# Reading a nanobody interface with an Hpt domain

Target, an Hpt domain-containing protein from Rhabdonatronobacter sediminivivens: METSGNHSDEPGFCRESLEEFVSVMGEARASEWLDALAERLSSAFEDRNGDPSEIRNMAHSTVSRAGTLGFMELANRCAKLEQAITRRRNYVEELEDVRDEARRVMNVLSRLRVDLKREMRPDDD

Starting nanobody: EVQLVESGGGLVQPGGSLRLSCTASGMIDIIRSMGWYRQAPGNQRELAATIGLLGRITYADSVKGRFTISRDKNTVYLQMNSLKPEDTAVYYCHLYELDLGAEYEDYWGQGTQVTVSS

Computed backbone of the complex, before any changes:
């Protein structure tokens, strides 16, 4: 599968994954998944002192959804966080990495949500 | 940097057909939409057709039923049938990107001339 065109740094986003998901699942389902990811990221991972088991579960569930929607850097960081917790290692750095990327992705999703809302409405106004 | 390369323009008689293509290359994050705008001499650039991220297609009224836009990955096509002299214009490929810094960017091709004349 070809990457999106980010080249000199490892790609953080796979455009083909998002476009394939939209093509296969349709606009309503794609919008639901993007909204769900945005909602997850709005509050997830903010509590540095949160329960490690809950942090692991959030990271685990985010890997699949983020990766499917093309947010590969977020998925990779969540996978590393999950792995660190599962192996009972110090995970402070992995959590901060996830928080940083989640913030970036949330900013993108907030813009994209407006665009998706317009695409789903009848084109009369 | 994103580059758009158009092809397929030319001279045709009224009632003829042309197919434009445009391929995007470079570091592209989210393609919000791709499409075609056109500009006749003395006029402002106007939308002809766009296709968005979710596949929604928008046509200008003046081309609806005669033009068909489609997209395959980084390439957008415009099939132009039943061409009229009023379709004579420079056609510009357009890509509307949402980058990972959450900023929108417009990219434009250099334009390809379409001339419909007897």
């Amino acid at each position: 599968m070809e990457t999106s065109g980010n080249h000199s740094d490892e790609p953080g986003f796979c455009r083909e994954s998002l476009e394939e998901f939209v093509s296969v699942m349709g606009e309503a389902r794609a919008s639901e998944w993007l909204d769900a990811l945005a909602e997850r990221l709005s509050s997830a991972f903010e509590d540095r002192n949160g329960d490690p088991s809950e942090i692991r579960n959030m990271a685990h569930s985010t890997v699949s959804r983020a990766g499917t929607l093309g947010f590969m850097e977020l998925a990779n960081r969540c996978a590393k966080l999950e792995q660190a917790i599962t192996r009972r290692r110090n995970y402070v750095e992995e959590l901060e990495d996830v928080r940083d990327e989640a913030r970036r992705v949330m900013n993108v999703l907030s813009r994209l949500r407006v665009d998706l809302k317009r695409e789903m409405r009848p084109d009369d106004d | 940097e994103v580059q758009l390369v158009e092809s397929g323009g030319g001279l045709v008689q009224p009632g003829g057909s042309l197919r434009l293509s445009c391929t995007a290359s470079g570091m592209i994050d989210i393609i919000r939409s791709m499409g075609w705008y056109r500009q006749a001499p003395g006029n402002q650039r106007e939308l002809a057709a766009t296709i968005g991220l979710l596949g929604r297609i928008t046509y200008a009224d003046s081309v609806k039923g005669r033009f068909t836009i489609s997209r395959d990955k980084n390439t957008v096509y415009l099939q132009m049938n039943s061409l009229k002299p009023e379709d004579t214009a420079v056609y510009y490929c357009h890509l509307y990107e949402l980058d990972l810094g959450a900023e929108y960017e417009d990219y434009w091709g250099q334009g390809t001339q379409v001339t419909v004349s007897s």

The site is mostly helical. It includes the target's hydrophobic Phe13, Leu18, Val22, Val108, Leu112 and Leu116, along with its charged Arg15, Arg111, Asp115 and Glu119. All three binder loops, CDR1, CDR2 and CDR3, touch it. Numbering runs sequentially along each chain and follows no antibody scheme.

The structures and binding effects described here come from prediction, and none has been measured. Each mutant is compared with its parent, the best design so far, and its changes are kept only if it is superior.

## CDR1, CDR2 and the target's acidic residues

Arg32Glu, in CDR1, sends computed binding sharply down. The parent's arginine forms salt bridges with target Asp115 and Glu119 and hydrogen-bonds to the Asp115 backbone. The mutant has no reliable pose, plausibly because glutamate puts a negative charge against these carboxylates.

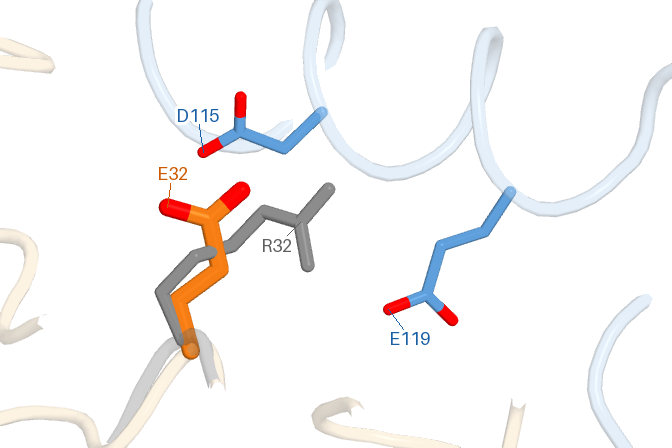
Arg32Glu overlaid on the parent's pose near target Asp115 and Glu119, with the old side chain gray, the new one orange and target residues blue. Dashes in these pictures mark polar contacts in a single prediction; some don't hold up in repeat predictions, and the text doesn't count them.

Leu54Asp, in CDR2, is far inferior by the score. Leucine lies against target Val22, Glu27 and Leu116, whereas the mutant cannot be placed with confidence. Aspartate probably gives up hydrophobic packing and may also be repelled by Glu27.

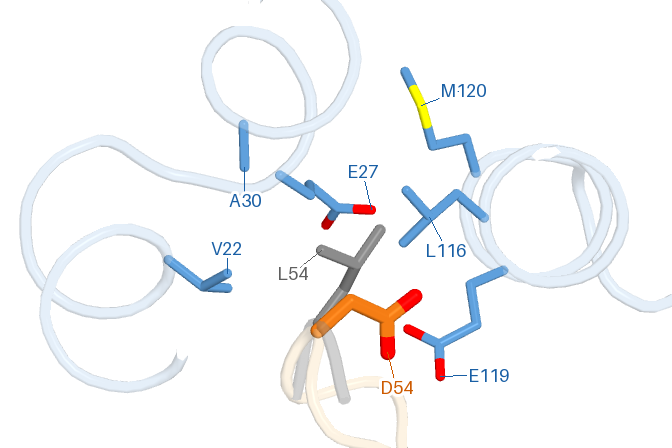
Leu54Asp superimposed on the parent's pose, beside target Val22, Glu27 and Leu116.

With Ile28Leu/Arg56Ile/Asp99Tyr, one change in each loop, computed binding falls steeply. In the parent, Ile28 contacts target Arg15, Arg56 rests on target Glu119, and Asp99 only grazes target Val108. No dependable pose emerges, and the loss cannot be assigned to any one change.

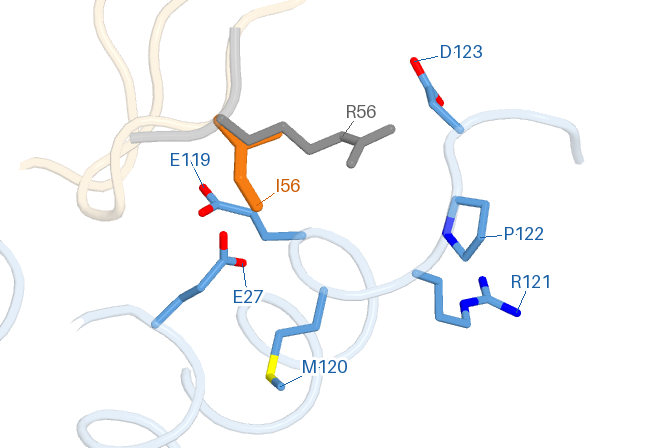
Arg56Ile overlaid on the parent's pose, near target Glu27, Glu119 and Met120.

Leu54Gln also lowers computed binding greatly. Glutamine is uncharged, yet this mutant too lacks a trustworthy pose. Repulsion alone therefore cannot explain both results at position 54; more likely, target Val22 and Leu116 favor a nonpolar partner.

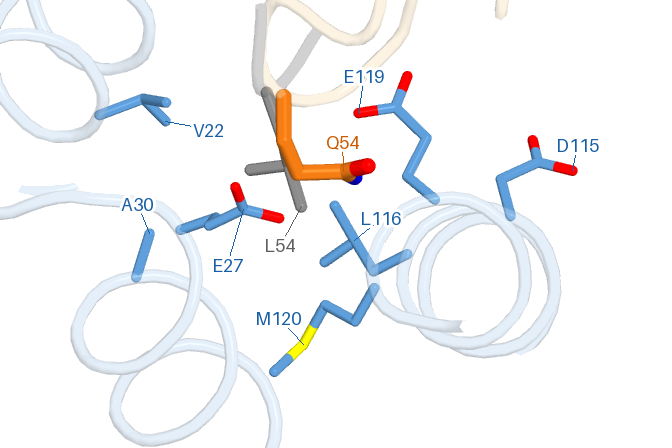
Leu54Gln set on the parent's pose, among target Val22, Glu27 and Leu116.

Met27Phe/Ile30Gly/Leu53Gln is much inferior by the score. Binder Met27 has no steady contact, but Ile30 covers target Phe13 and Leu112, and Leu53 meets target Leu18 and Leu112. The mutant's placement is uncertain. Removing one hydrophobic side chain and making another polar could undo the packing around Leu112, though the changes are not separated.

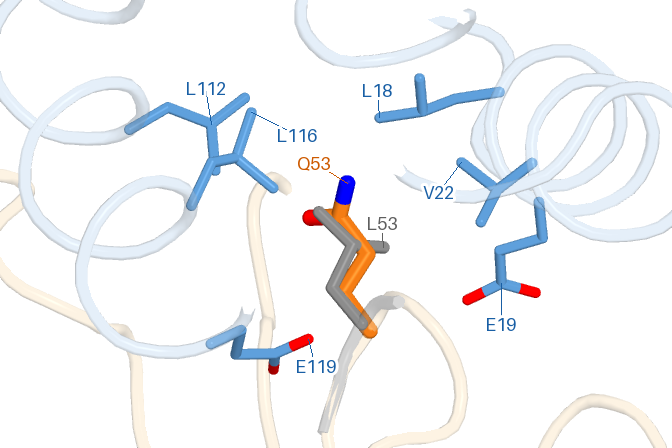
Leu53Gln overlaid on the parent's pose, with target Leu18, Leu112 and Leu116.

Computed binding goes down with Gly52Met. This CDR2 glycine just brushes target Glu119, and the methionine mutant has no convincing pose. Glycine needs little room and permits unusual backbone angles, and either property might matter here.

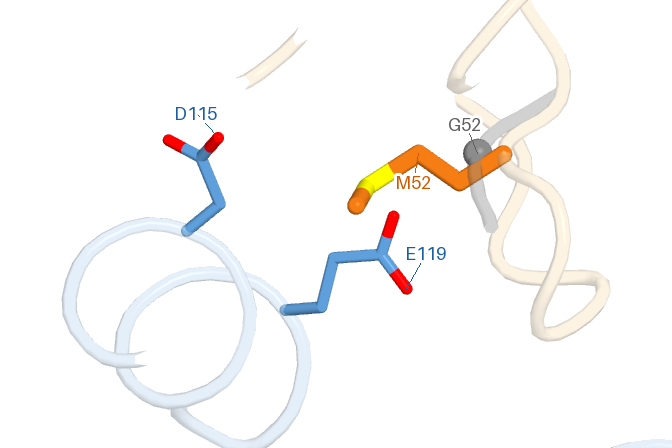
Gly52Met placed on the parent's pose, near target Asp115 and Glu119.

## CDR3 and the surface around target Phe13

Gly26Leu/Leu54Ile/Leu100Asp brings a large drop in computed binding. Binder Gly26 has no stable partner, Leu54 sits against target Val22, Glu27 and Leu116, and Leu100 in CDR3 leans on target Phe13. The new contacts cannot be read reliably. Aspartate is a poor match for a phenyl ring, but the other changes may contribute as well.

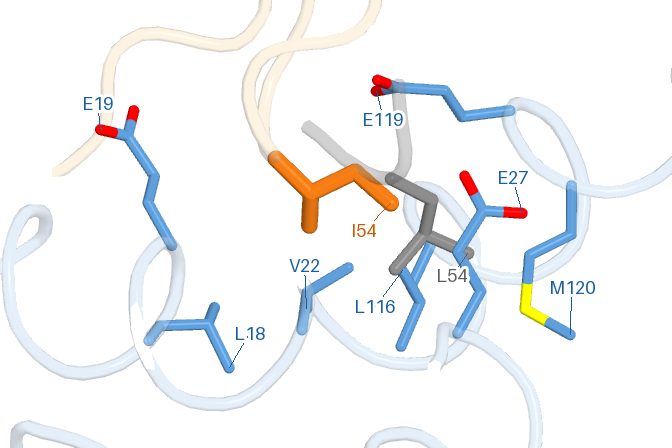
Leu54Ile with target Val22, Glu27 and Leu116.

Leu100Met sends computed binding sharply up, and this mutant becomes the parent. Where leucine packs only against target Phe13, methionine also reaches target Phe71 and Val108, and its backbone hydrogen-bonds to target Arg104. The longer, unbranched side chain seems to fit further into this hydrophobic patch.

Elsewhere, binder Asp29 gains contact with target Phe13. Binder Leu53 and Leu54 lose target Leu18 and Val22, respectively, and binder Tyr104 loses its hydrogen bond to the backbone of target Arg111. The gains apparently outweigh these losses.

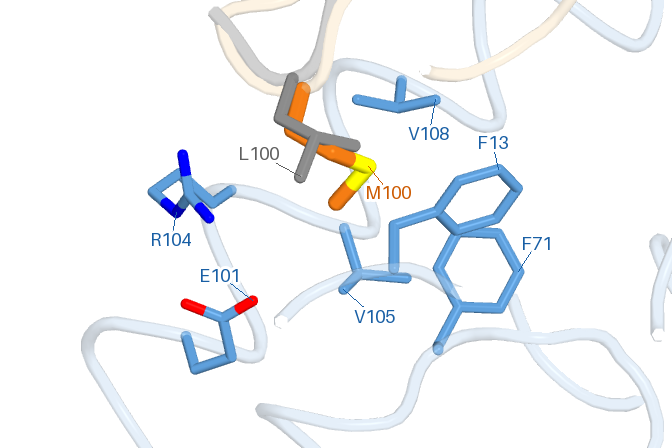
Leu100Met among target Phe13, Phe71, Arg104 and Val108.

Gly101Asn, at the next CDR3 position, is superior by the score and is carried forward with Met100. Both glycine and asparagine merely skim target Arg104, so the contacts at this position do not explain the gain.

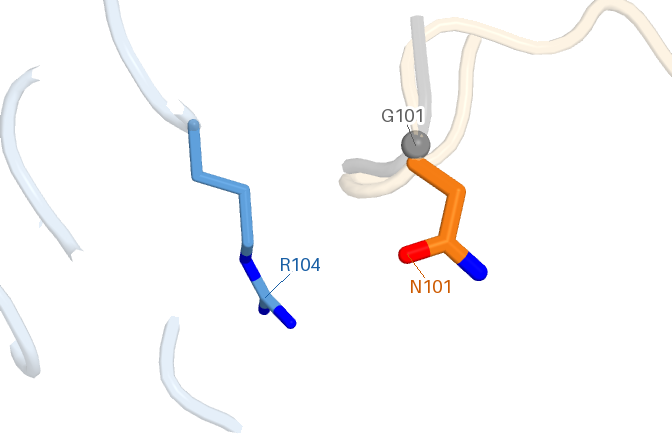
Gly101Asn beside target Arg104.

## The side chains facing target Leu116 and Arg15

Leu54Tyr lowers computed binding. In the current parent, Leu54 contacts target Glu27, Leu116, Glu119 and Met120, and its backbone hydrogen-bonds to Glu119. Tyrosine keeps Glu27 and Leu116 and reaches target Val22 and Ala30, but leaves Glu119 and Met120. Binder Leu53 also loses Leu116, and binder Arg56 loses its backbone bond to Glu119. The larger ring may push the loop off its anchor.

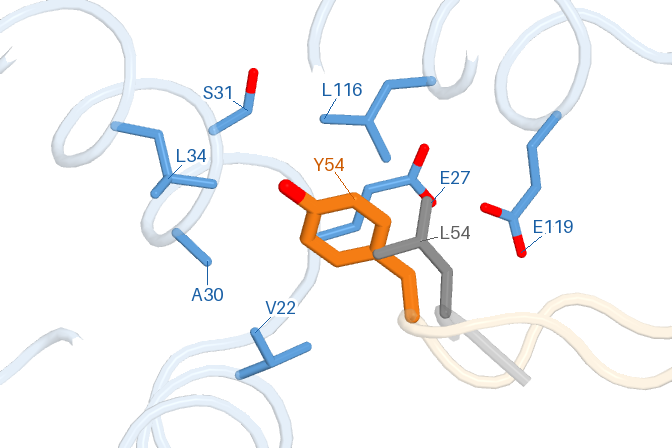
Leu54Tyr with target Val22, Glu27, Ala30 and Leu116.

By the score, Leu53Phe is far inferior. Leucine touches target Leu116 and bonds through its backbone to target Glu119. Phenylalanine adds target Leu18 and Leu112 but loses that bond, while binder Arg56 loses its hydrogen bond to the backbone of target Met120. Extra hydrophobic contact does not appear to compensate.

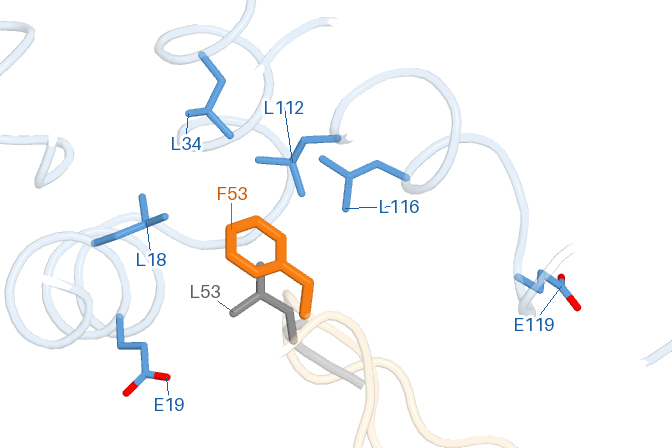
Leu53Phe among target Leu18, Leu112, Leu116 and Glu119.

Computed binding also drops steeply with Leu53Val. No reliable pose shows what becomes of the contacts with target Leu116 and Glu119. Valine is shorter than leucine and branches next to the backbone, so either reach or shape could be responsible.

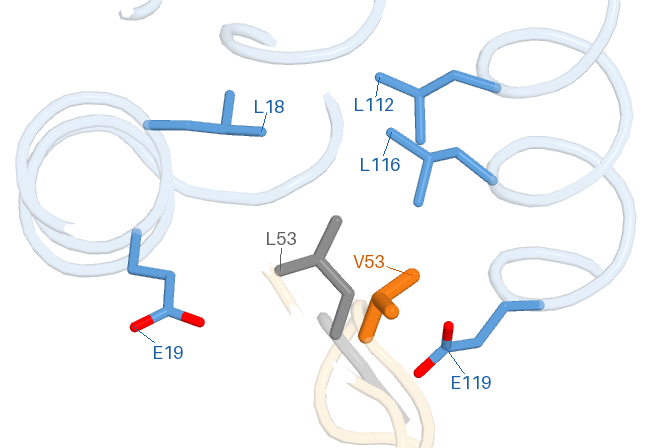
Leu53Val overlaid on the parent's pose, near target Leu112, Leu116 and Glu119.

Ile28Arg, in CDR1, is inferior by the score. Isoleucine lies along target Arg15 and makes a backbone hydrogen bond to it; arginine instead forms a salt bridge with target Glu10, and the pose shifts. Binder Asp29 trades its backbone bond to Arg15 for a salt bridge. Binder Asp29 and Ile30 both leave target Phe13, while binder Ile31 picks up target Phe13 and Leu18. The new charge pairs seem not to repay this rearrangement.

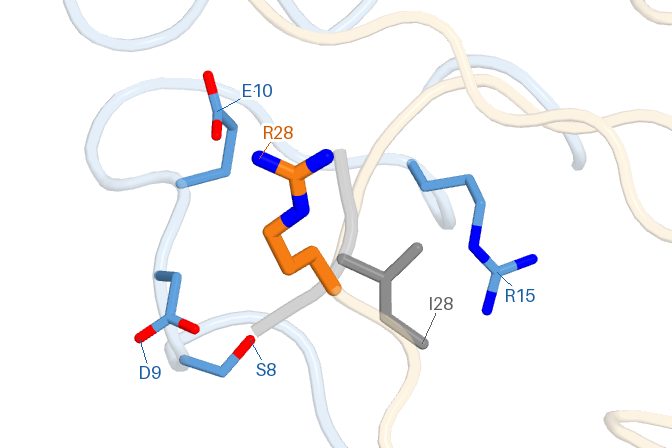
Ile28Arg with target Glu10 and Arg15.

With Leu53Ile, computed binding goes far down. Isoleucine retains both the contact with target Leu116 and the backbone bond to target Glu119. The losses lie elsewhere: binder Asp29 lets go of target Phe13 and Arg15, and binder Arg56 loses its bond to the backbone of target Met120. Together with phenylalanine and valine, this suggests that leucine's particular shape helps seat the wider interface.

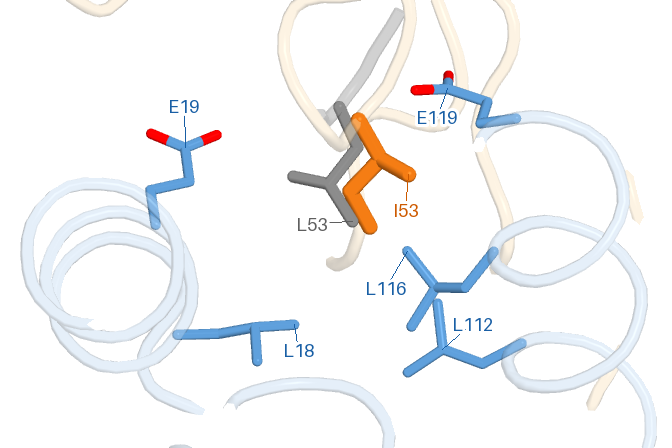
Leu53Ile beside target Leu18, Leu116 and Glu119.

## The loops around target Asp115 and Glu119

Arg32Leu/Leu54Phe/Met100Gly is greatly inferior by the score. Leu32 still touches target Asp115 but cannot form arginine's salt bridge. Phe54 keeps leucine's contacts and adds target Val22 and Ala30, and binder Gly55 gains a backbone bond to target Glu119. Gly100, however, abandons target Phe13 and Phe71 and scarcely reaches target Arg104 and Val108. Emptying that patch is a likely cause, though it is not tested alone.

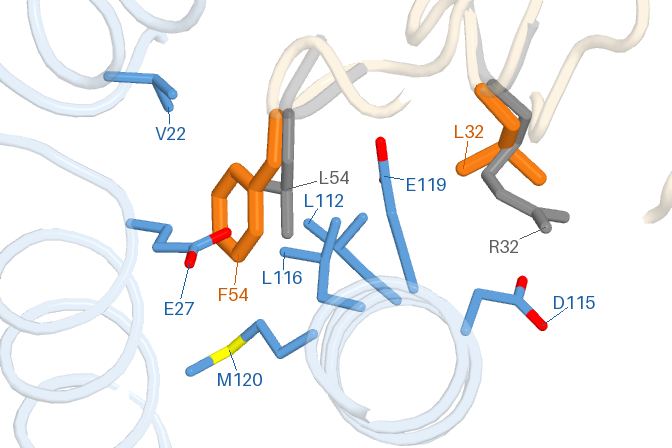
Leu54Phe and Arg32Leu with target Val22, Glu27, Asp115 and Glu119.

Gly52Leu/Leu54Phe/Arg56Lys takes computed binding down. Leu52 now rests on target Glu119, and binder Gly55 gains a backbone bond to it. Phe54 adds target Val22 and Leu112 but loses target Met120. Lys56 keeps its packing and backbone bond with Glu119, yet lacks arginine's salt bridge to target Glu27, its packing on Met120 and its bonds to the target backbone. Which exchange matters most is unresolved.

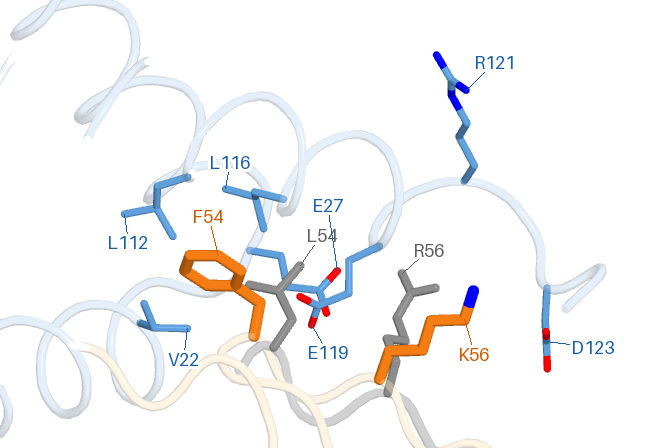
Leu54Phe and Arg56Lys near target Val22, Glu27, Leu112 and Glu119.

Arg32Leu/Arg56Lys/Ile57Lys takes computed binding up, and all three changes pass into the parent. Leu32 contacts target Asp115 without the salt bridge. Lys56 stays on target Glu119 but exchanges target Glu27 and Met120 for a salt bridge with target Asp123 and a hydrogen bond to the backbone of target Arg121. Binder Leu54 regains target Val22, and the backbone of binder Gly55 bonds to Glu119.

Position 57 has no steady contact before or after, although lysine's charge may suit this acidic region. The other two changes have each appeared in an inferior mutant, so the credit belongs only to the combination.

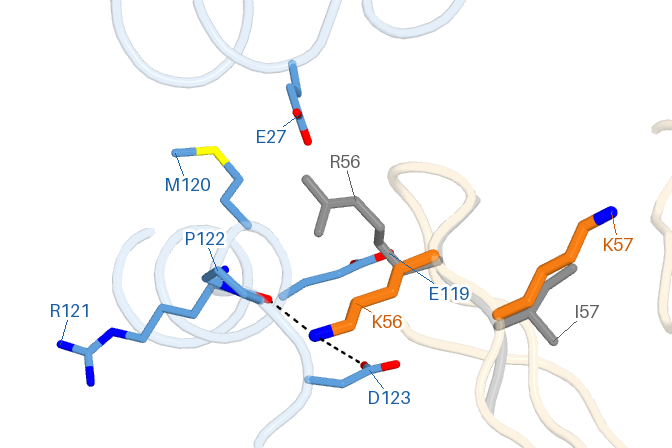
Arg56Lys and Ile57Lys with target Glu119, Arg121 and Asp123.

Computed binding falls heavily with Gly52Asn. Like glycine, asparagine hardly meets target Glu119, but binder Leu53 and Leu54 lose their backbone bonds to that residue, and Leu54 leaves target Met120. A side chain at position 52 may distort the loop, a reading compatible with the methionine and leucine mutants.

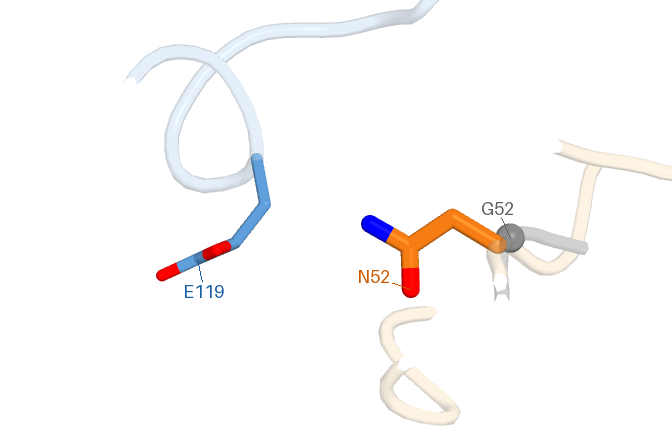
Gly52Asn next to target Glu119.

## The interface as a whole

The best design carries Arg32Leu/Arg56Lys/Ile57Lys/Leu100Met/Gly101Asn. It is far superior to the start by the score, and its interface is predicted with confidence.

Its sequence: EVQLVESGGGLVQPGGSLRLSCTASGMIDIILSMGWYRQAPGNQRELAATIGLLGKKTYADSVKGRFTISRDKNTVYLQMNSLKPEDTAVYYCHLYELDMNAEYEDYWGQGTQVTVSS

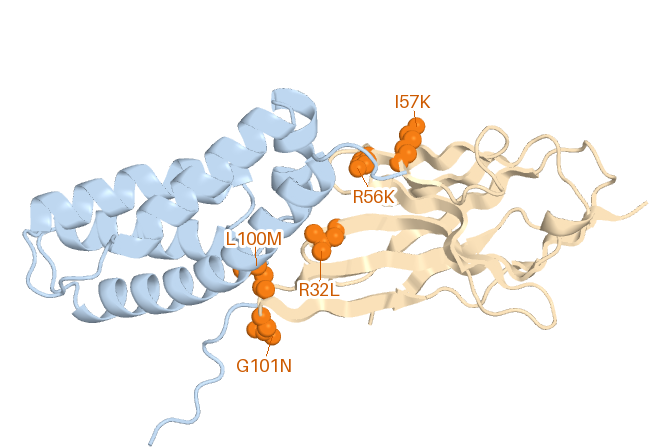
The final complex, with the target pale blue, the binder pale orange and side chains that differ from the start as orange spheres.

The predictions favor hydrophobic side chains of well-matched shape. Methionine at binder position 100, the largest gain traced to a single change, covers target Phe13, Phe71 and Val108, and asparagine is preferred to glycine beside it. Binder Ile28 holds target Arg15, while binder Ile30 and Leu98 flank target Leu112 and binder Tyr104 meets target Arg111 and Asp115, although those three binder residues are not tested individually.

In CDR2, the predictions favor glycine at 52 and leucines at 53 and 54, facing target Leu116, with the loop's backbone bonded to target Glu119. A positive side chain at 56 finds acidic partners, and lysines at 56 and 57 are favored together with leucine at 32. The changes to avoid, on these predictions, are a negative charge at 32, arginine at 28, a side chain at 52, even close substitutes for leucine at 53, and polar or bulky aromatic residues at 54.